Aspartyl-tRNA Synthetase and a Nanobody: Substitutions at the Interface, Trial by Trial

The target is aspartyl-tRNA synthetase from Enterobacteriaceae, possibly a single domain of it. Residues are numbered sequentially along each chain shown.

Target sequence: MTFAEAERRYGSDKPDLRNPMELVDVADLLKSVEFAVFAGPANDPKGRVAALRVPGGAQLSRKQIDDYGNFVKIYGAKGLAYIKVNDRAKGLDGINSPVAKFLTADIVDAILERTGAQNGDMIFFGADNKKVVADALGARCV

Starting nanobody sequence: QVQLVESGGGLVQAGGSLRLSCAASGSISNIDFLGWYRQAPGKQRELVAAILMGGMLDYADSVKGRFTLSRDNAKNTVYLQMNSLKPEDTAVYYCNVYLGRDYWGQGTQVTVSS

Folding the sequences together gives this model.
């Protein structure tokens, strides 16, 4: 999948129609975590915490991840968190993430199940008001 | 293989200020999470302030407006400026960075007398 194809598939023209099945709501899983970046929007009626599964995304280079982080700022996103899925069967012990320390094994298992993530995938999280999350994650994969 | 060394802790009167430093043995420009935690006696370690990928700053409600997290990538150093200190800020403060895994410093004691 090319970079241009990923943009086209993930919603430049009709994000609501193209993205409902790609963006997975996870706010309900994150309301009680001791990390305000997730818990704040998760408990806000106007907020959203959404996950975007990127198949094969664990192969993304550091530069590609940084470029994506800079790209989502264009849409007003304040920052980006991610999970790399190395060994789905191990749950929390099988992921790499800068925010894993705020998550329990049960929360990680639920996120992996709900997103359908598999070994070699990446999951990006958007956490802000509903419009910012939709624009940032809907406009960008890879 | 990243080593973190905190400094700048000490004893200060309530209302005073301290600046904590965390010197990293390697580059911190590619770090997806930088943070300061604290642990008071008999309590669990809690996040005080953090910088996430993309530059988002997160502060605990108890320190908002009083603490400022910053970094100097050229010096591989993270700072925590702590103003208007209160006795309840007394704790050991730990620097944390994520670079493929979490790295922790040894901690520096901050004691705020009333």
């Amino acid at each position: 999948m090319t970079f241009a194809e990923a943009e086209r598939r993930y919603g430049s023209d009709k994000p609501d129609l193209r993205n409902p099945m790609e963006l997975v709501d996870v706010a309900d899983l994150l309301k009680s975590v001791e990390f305000a970046v997730f818990a704040g929007p998760a408990n806000d009626p106007k907020g959203r915490v959404a996950a975007l599964r990127v198949p094969g995304g664990a192969q993304l280079s550091r530069k590609q991840i940084d470029d994506y982080g800079n790209f989502v700022k264009i849409y007003g996103a304040k920052g980006l968190a991610y999970i790399k899925v190395n060994d789905r069967a191990k749950g929390l012990d099988g992921i790499n993430s800068p925010v894993a320390k705020f998550l329990t094994a049960d929360i990680v298992d639920a996120i992996l199940e709900r997103t359908g993530a598999q070994n070699g995938d990446m999951i990006f999280f958007g956490a802000d008001n509903k419009k910012v999350v939709a624009d940032a994650l809907g406009a960008r994969c890879v | 293989q990243v080593q973190l060394v905190e400094s700048g802790g000490g004893l200060v009167q309530a209302g005073g200020s301290l600046r904590l430093s965390c010197a990293a043995s390697g580059s911190i420009s590619n770090i997806d999470f930088l943070g300061w935690y604290r642990q008071a006696p008999g309590k669990q370690r809690e996040l005080v302030a953090a910088i996430l990928m993309g530059g988002m700053l997160d502060y605990a409600d108890s320190v908002k407006g009083r603490f400022t997290l910053s970094r100097d990538n050229a010096k591989n150093t993270v700072y925590l400026q702590m103003n208007s200190l209160k006795p309840e800020d007394t704790a050991v403060y730990y620097c944390n960075v994520y670079l493929g895994r979490d790295y922790w410093g040894q901690g520096t004691q901050v004691t705020v007398s009333s």

Every structure and every statement about binding here comes from computation; nothing has been measured.

Trial 1. Phe33→Glu in CDR1 and Met56→Glu in CDR2 are made together, and predicted affinity is far lower. The baseline, here the starting design, therefore stays; only a design predicted to bind better replaces it. In the baseline, the binder's Phe33 rests against the target's Phe35, Lys101 and Phe102, while Met56 touches the target's Val37 and Lys78. With both glutamates in place, the model offers no pose that can be trusted, so no new contacts can be read. A likely reason is that negative charge suits these largely hydrophobic surroundings poorly, even with lysines nearby.

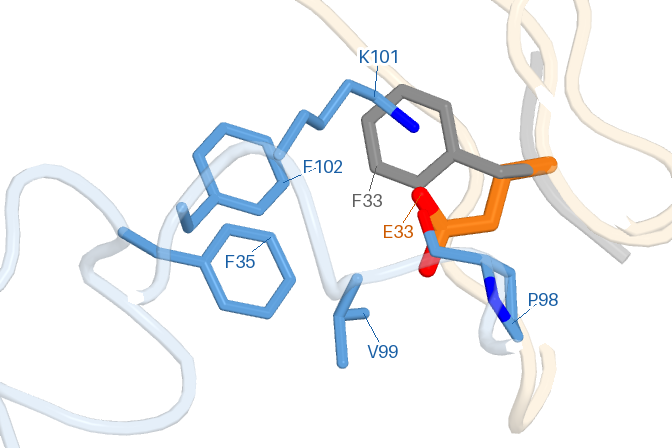
Phe33→Glu laid onto the earlier design's pose, with the old side chain gray, the new one orange and target residues, including Phe35, Lys101 and Phe102, blue. Here and below, any dashes link polar atoms that lie close in one sampled model; only those that persist from model to model count as bonds in the text.

Trial 2. The substitutions are Gly54→Tyr and Asp58→Gly, both in CDR2. This design is predicted to bind far worse, and the baseline is unchanged. Gly54 gives a backbone hydrogen bond to the target's Lys73, and Asp58 lies against the target's Val37. Neither contact can be followed into the variant, whose modelled pose is unreliable. Tyrosine's bulk, at a position that had no side chain, is a plausible cause, but the loss of Asp58 may matter as much.

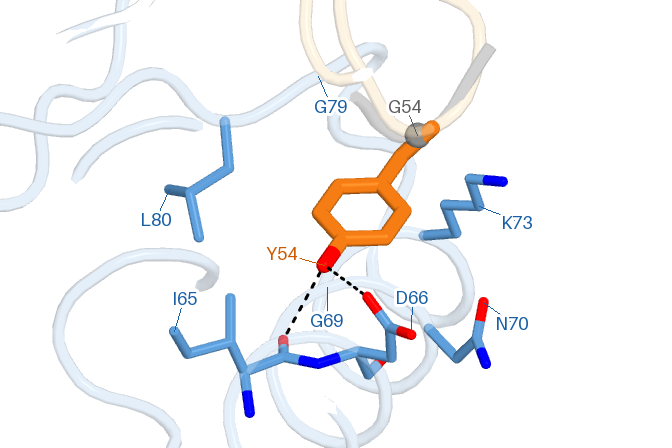
Gly54→Tyr, with the target's Asp66, Gly69, Lys73 and Leu80 among the residues drawn.

Trial 3. Asn30→Tyr and Ile31→Gln sit side by side in CDR1; together they are predicted to bind far worse, so the baseline stands. The backbone of Asn30 hydrogen-bonds to the target's Arg62, which Ile31 only grazes. The variant's placement is too uncertain to show what replaces these contacts. Perhaps the much larger tyrosine disturbs the close backbone approach, though the pair cannot be separated.

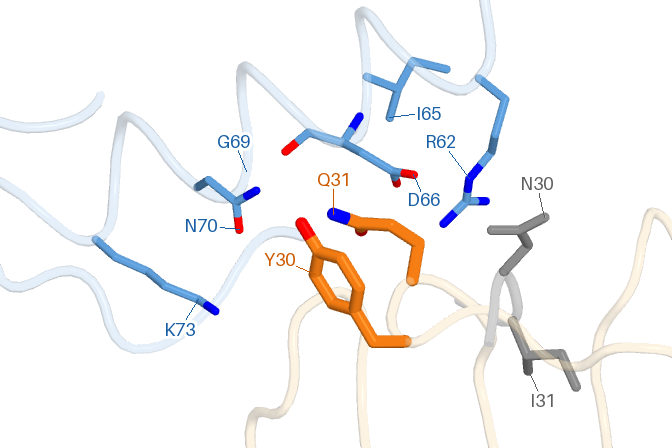
Asn30→Tyr and Ile31→Gln laid onto the earlier design's pose, near the target's Arg62, Asp66 and Lys73.

Trial 4. With Phe33→Tyr in CDR1 and Asp58→Arg in CDR2, predicted affinity is far lower and the baseline is kept. Phe33 loses its dependable contacts with the target's Phe35, Lys101 and Phe102, and Asp58 its contact with Val37, because the new pose is not reliable. Tyrosine keeps the aromatic ring but adds a polar hydroxyl, while arginine is larger and reverses the charge. Either change could be responsible.

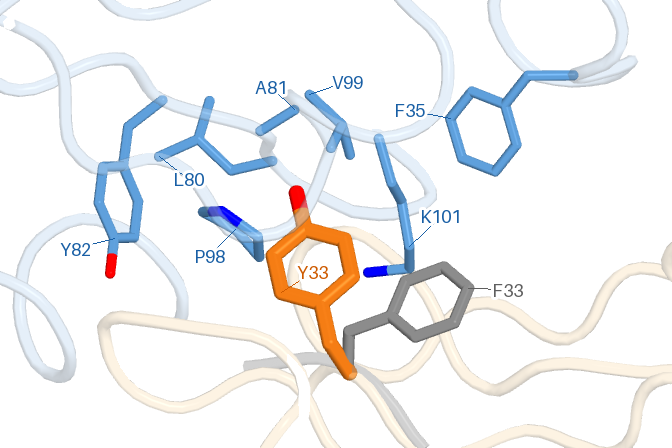
Phe33→Tyr laid onto the earlier design's pose, with the target's Phe35, Tyr82, Pro98 and Lys101 among the residues drawn.

Trial 5. Phe33→Val in CDR1 is joined by Tyr98→Ala in CDR3, and the design is predicted to bind far worse than the baseline, which remains. Tyr98 lies against the target's Ser97 and Pro98, and its side chain hydrogen-bonds to the backbone of Ser97. Phe33 covers Phe35, Lys101 and Phe102. Both replacements are smaller and lack an aromatic ring, so lost contact surface probably contributes; the model settles on no dependable pose.

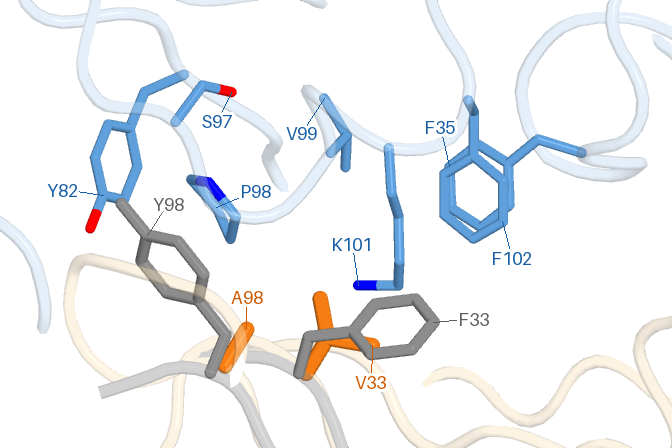
Phe33→Val and Tyr98→Ala, with the target's Phe35, Ser97, Pro98 and Phe102 among the residues drawn.

Trial 6. Here Phe33→Glu returns, now beside Asp58→Tyr in CDR2. Predicted affinity is again far lower, leaving the baseline as it was. The binder's former contacts with the target, Phe33 to Phe35, Lys101 and Phe102 and Asp58 to Val37, have no trustworthy counterpart in the variant. A charge placed between two target phenylalanines is a reasonable suspect, but the bulky Tyr58 changes at the same time.

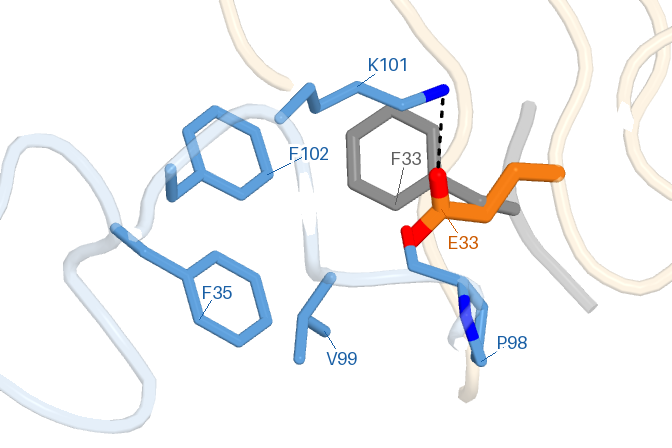
Phe33→Glu, with the target's Phe35, Pro98, Lys101 and Phe102 among the residues drawn.

Trial 7. Leu34→Ile in CDR1 and Tyr98→Trp in CDR3 are made together. The design is predicted to bind better, so it becomes the baseline, and both substitutions are carried forward. Residue 34 has no lasting target contact before or after. Trp98 touches the target's Asn96 as well as Ser97 and Pro98, but gives up Tyr98's hydrogen bond to the Ser97 backbone. The backbone hydrogen bond between the binder's Met53 and the target's Leu80 also disappears. Tryptophan's larger aromatic surface probably compensates, although Ile34's share is untested.

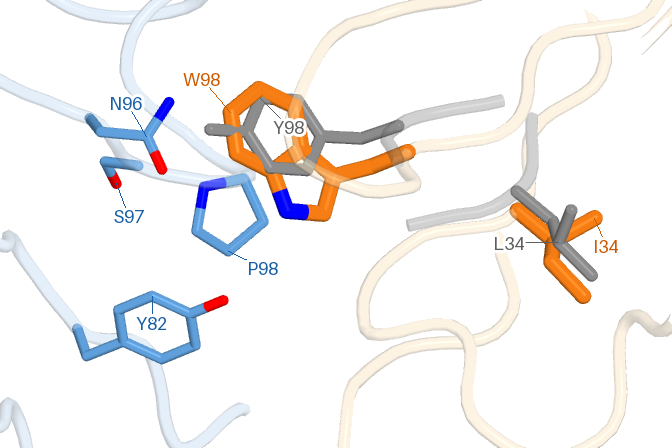
Tyr98→Trp and Leu34→Ile, with the target's Tyr82, Asn96, Ser97 and Pro98.

Trial 8. Asn30→Asp in CDR1 and Trp98→Asp in CDR3 give a design predicted to bind far worse than the new baseline, which is retained. In that baseline, Asn30 makes only loose contact with the target's Arg62 and Asp66, whereas Trp98 covers Asn96, Ser97 and Pro98. The variant has no reliable pose. Aspartate is small and charged and cannot supply tryptophan's aromatic surface, a likely but unisolated cause.

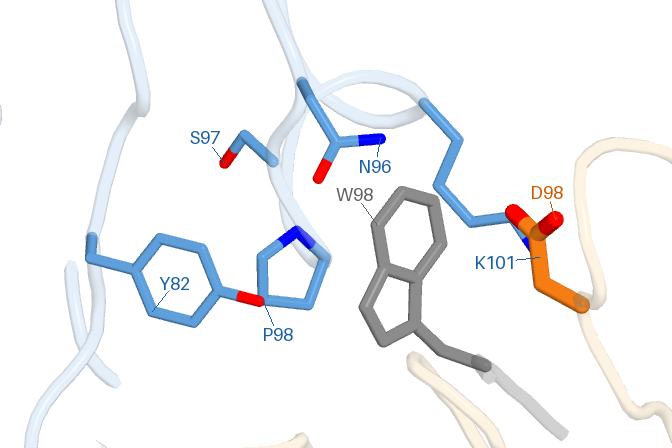
Trp98→Asp, with the target's Tyr82, Ser97, Pro98 and Lys101 among the residues drawn.

Trial 9. Asn30→Tyr is paired with Asp58→Pro; predicted affinity is far lower, and the baseline holds. Asn30 sits loosely by the target's Arg62 and Asp66, and Asp58 rests on Val37. The model cannot place the variant with confidence. Tyrosine is much bulkier than asparagine, and proline lacks aspartate's charge, but nothing here shows which matters more.

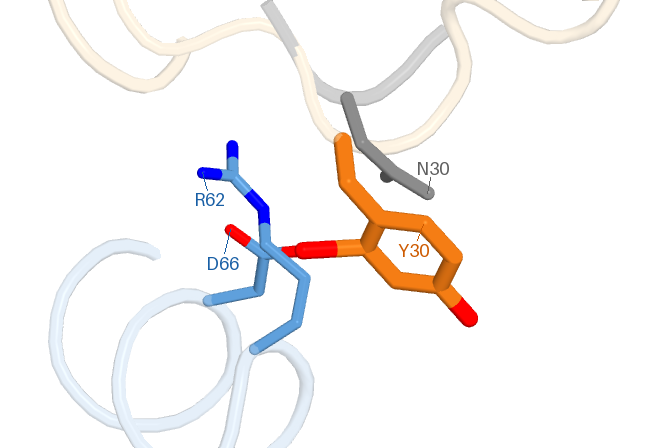
Asn30→Tyr, with the target's Arg62 and Asp66.

Trial 10. The substitutions Phe33→Tyr in CDR1 and Asn96→Arg in CDR3 are predicted to bind far worse, and the baseline does not change. This time the contacts can be read. Tyr33 still meets the target's Phe102 and now Pro98 and Val99, but leaves Phe35 and Lys101. The side chain of Arg96 hydrogen-bonds to the Pro98 backbone, Trp98 gains a hydrogen bond to Tyr82, and the binder's Trp104 reaches Lys101. Against this, Asp32 no longer touches Pro98, and Asp102 is less closely placed against Lys101. Arginine's positive charge near Lys101 may be part of the problem.

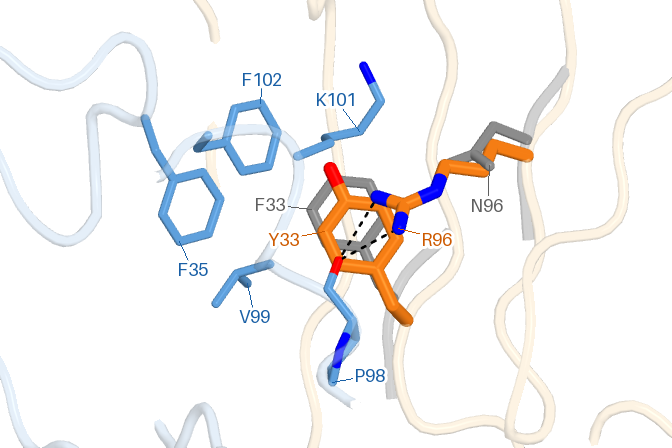
Phe33→Tyr and Asn96→Arg, with the target's Phe35, Pro98, Lys101 and Phe102 among the residues drawn.

Trial 11. Asp32→Val and Phe33→Leu, neighbors in CDR1, bring predicted affinity far down, so the baseline stays. Asp32 forms a salt bridge with the target's Arg62, hydrogen-bonds to Tyr82 and touches Pro98, despite the like charge of Asp66 nearby. The variant's pose is unreliable. Valine can make neither the salt bridge nor the hydrogen bond, which probably hurts, while leucine removes the aromatic ring at 33.

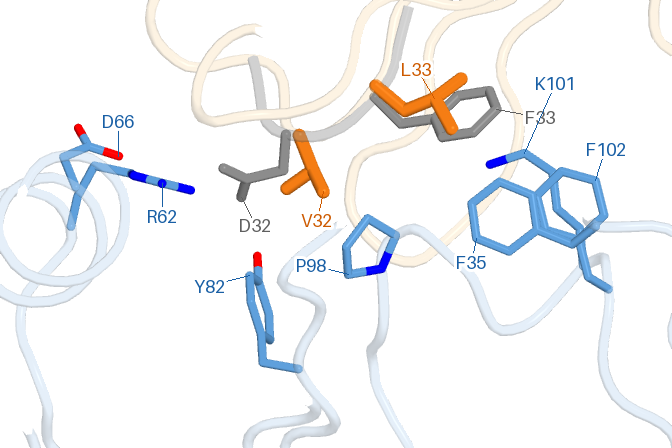
Asp32→Val and Phe33→Leu laid onto the earlier design's pose, with the target's Phe35, Arg62, Tyr82 and Phe102 among the residues drawn.

Trial 12. For Asn30→Ser and Ile31→Val in CDR1, predicted affinity is about the same, and the baseline is left in place. Ser30 settles against the target's Arg62, where Asn30 had only loose contact. Residue 31 has no lasting target contact in either form. Both replacements are modest in size and uncharged, which may be why they are tolerated together.

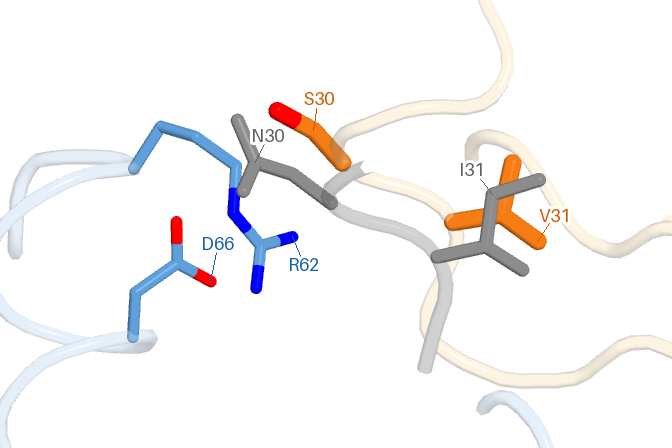
Asn30→Ser and Ile31→Val, with the target's Arg62 and Asp66.

Trial 13. Asp58→Glu in CDR2 and Asn96→Arg in CDR3 together are predicted to bind far worse; the baseline is unaltered. Asp58 lies against the target's Val37, and Asn96 only brushes Lys101. No dependable pose shows where the new side chains go. Glutamate preserves the charge but is longer, while Arg96 again brings positive charge towards Lys101, a possible source of repulsion.

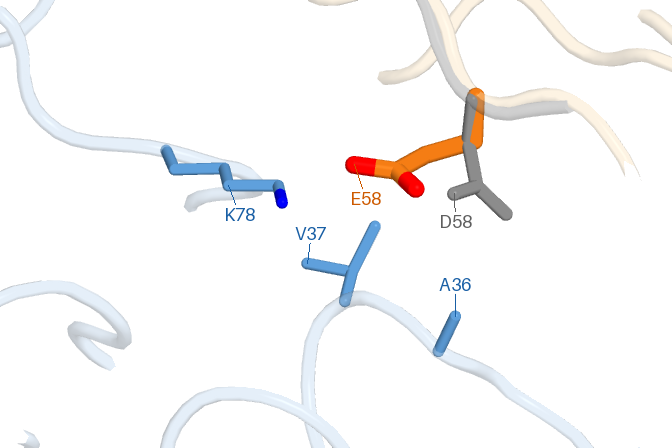
Asp58→Glu laid onto the earlier design's pose, with the target's Ala36, Val37 and Lys78.

Trial 14. Gly54→Ser and Asp58→Asn, both in CDR2, give far lower predicted affinity, and the baseline persists. Yet Ser54 keeps the backbone hydrogen bond to the target's Lys73 and adds contact with that residue, while Asn58 still touches Val37. The contacts therefore do not explain the result. Losing aspartate's negative charge may matter, but that is only an inference.

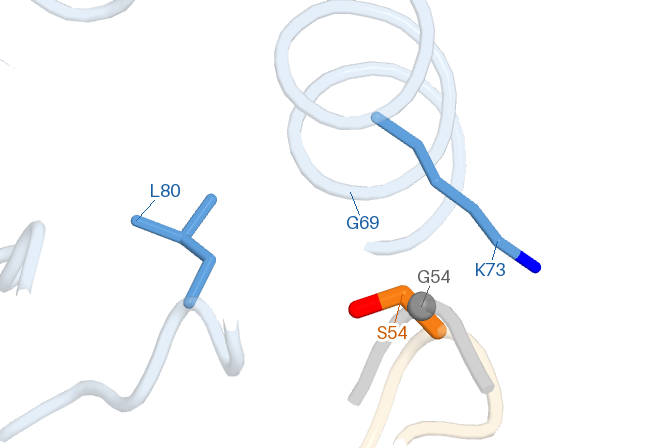
Gly54→Ser, with the target's Gly69, Lys73 and Leu80.

Trial 15. Gly55→Asp and Asp58→Ser, again in CDR2, are predicted to bind worse, though not drastically so, and the baseline remains. Asp55 meets the target's Lys73 as fleetingly as Gly55 does. Ser58 has only loose contact with Ala36 and Val37, where Asp58 rests firmly on Val37. The smaller, uncharged serine probably gives up something useful, but Asp55 could also contribute.

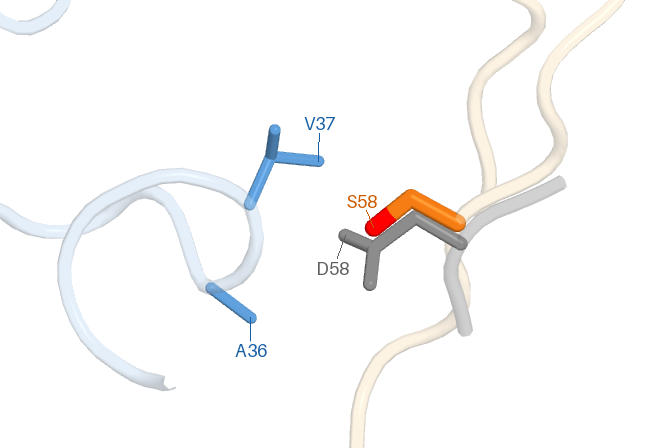
Asp58→Ser, with the target's Ala36 and Val37.

Trial 16. Asp32→Gly in CDR1 and Asp102→Phe in CDR3 are predicted to bind far worse, so the baseline is kept. Asp32 pairs with the target's Arg62 and hydrogen-bonds to Tyr82; Asp102 forms a salt bridge with Lys101. Neither replacement can form a salt bridge, a likely reason for the drop, and the variant has no pose worth interpreting.

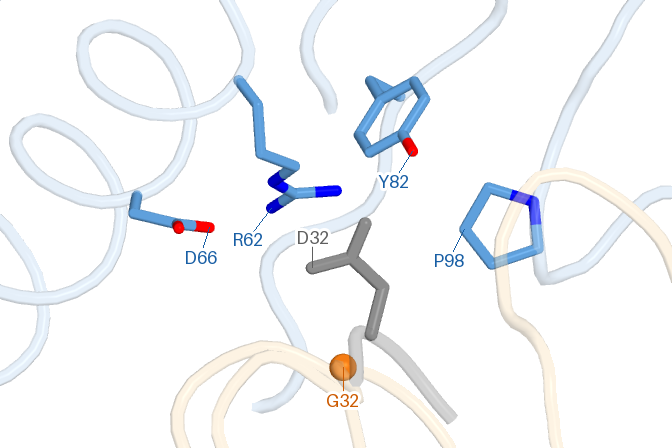
Asp32→Gly laid onto the earlier design's pose, with the target's Arg62, Asp66, Tyr82 and Pro98.

Trial 17. Phe33→Pro in CDR1 accompanies Gly54→Ser in CDR2. Predicted affinity falls far below the baseline, which stays. Phe33's contacts with the target's Phe35, Lys101 and Phe102, and Gly54's backbone hydrogen bond to Lys73, cannot be traced in the uncertain new model. Proline is smaller and not aromatic, so it probably covers the target's phenylalanines less well.

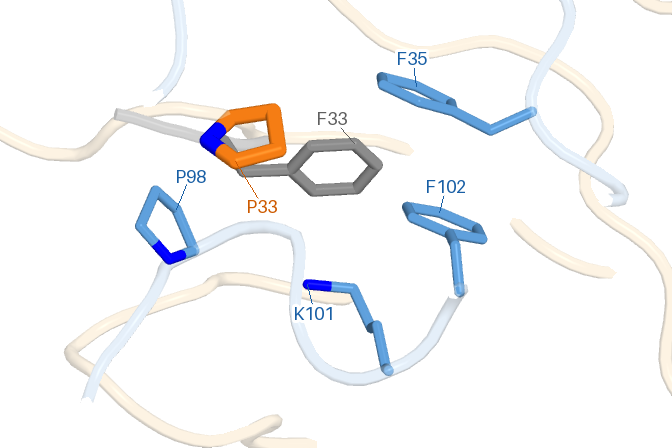
Phe33→Pro laid onto the earlier design's pose, with the target's Phe35, Pro98, Lys101 and Phe102.

Trial 18. Ile31→Ala in CDR1 and Leu99→Ala in CDR3 are made together. The design is predicted to bind better and becomes the baseline, with both substitutions kept. Neither position has a lasting target contact before or after, so the contacts do not explain the gain, and it cannot be assigned to either alanine.

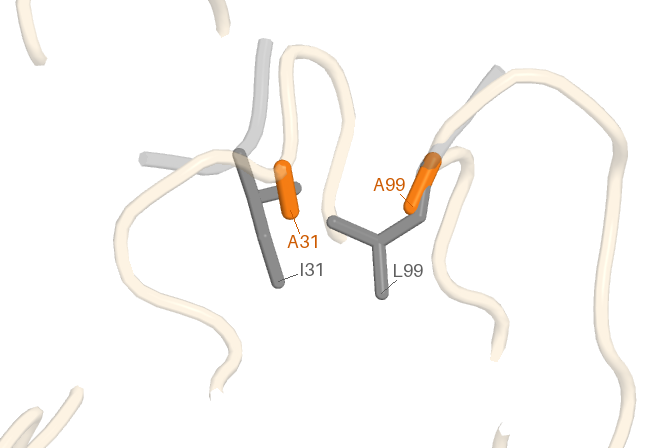
Ile31→Ala and Leu99→Ala, with no target residue close enough to be drawn.

The best design overall is this last baseline, which carries Ile31→Ala, Leu34→Ile, Tyr98→Trp and Leu99→Ala. It is predicted to bind far better than the starting design, and its modelled interface is confident.

Final nanobody sequence: QVQLVESGGGLVQAGGSLRLSCAASGSISNADFIGWYRQAPGKQRELVAAILMGGMLDYADSVKGRFTLSRDNAKNTVYLQMNSLKPEDTAVYYCNVWAGRDYWGQGTQVTVSS

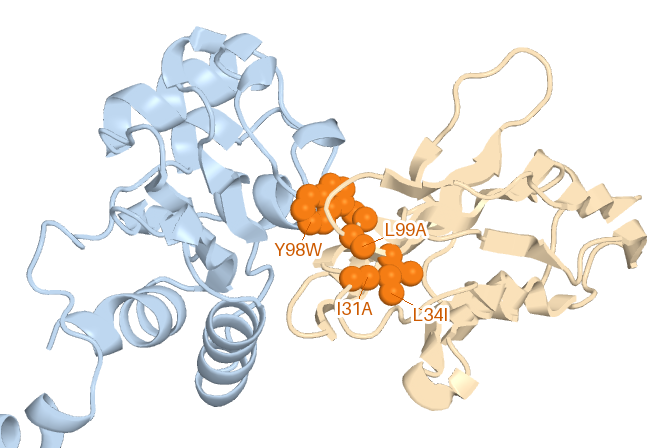
The whole final complex, with the target pale blue, the binder pale orange and the side chains that differ from the start shown as orange spheres.

What this target wants from a binder, as far as the predictions favor anything, is an aromatic and hydrophobic core flanked by well-placed negative charges. At 33, phenylalanine is favored against the target's Phe35 and Phe102; designs with Glu, Tyr, Val, Leu or Pro there all fare far worse, though always with a second substitution. At 98, a large aromatic is favored, with tryptophan ahead of tyrosine in a paired trial, and Ala and Asp best avoided.

Asp32 and Asp102 should stay acidic to face the target's Arg62 and Lys101. Asp58 is also best kept: no replacement tried there helps, whether larger, smaller or uncharged, although its contact with Val37 does not fully explain why. Gly54 is best left without a side chain, and arginine at 96, near Lys101, is best avoided. Each of these lessons rests on paired substitutions, so each keeps some doubt.

Position 30 appears to tolerate serine, but designs with Tyr or Asp there do poorly. Positions 31, 34 and 99, which lack lasting contacts, leave room for small or modest hydrophobic changes, and their effects are best tested one at a time.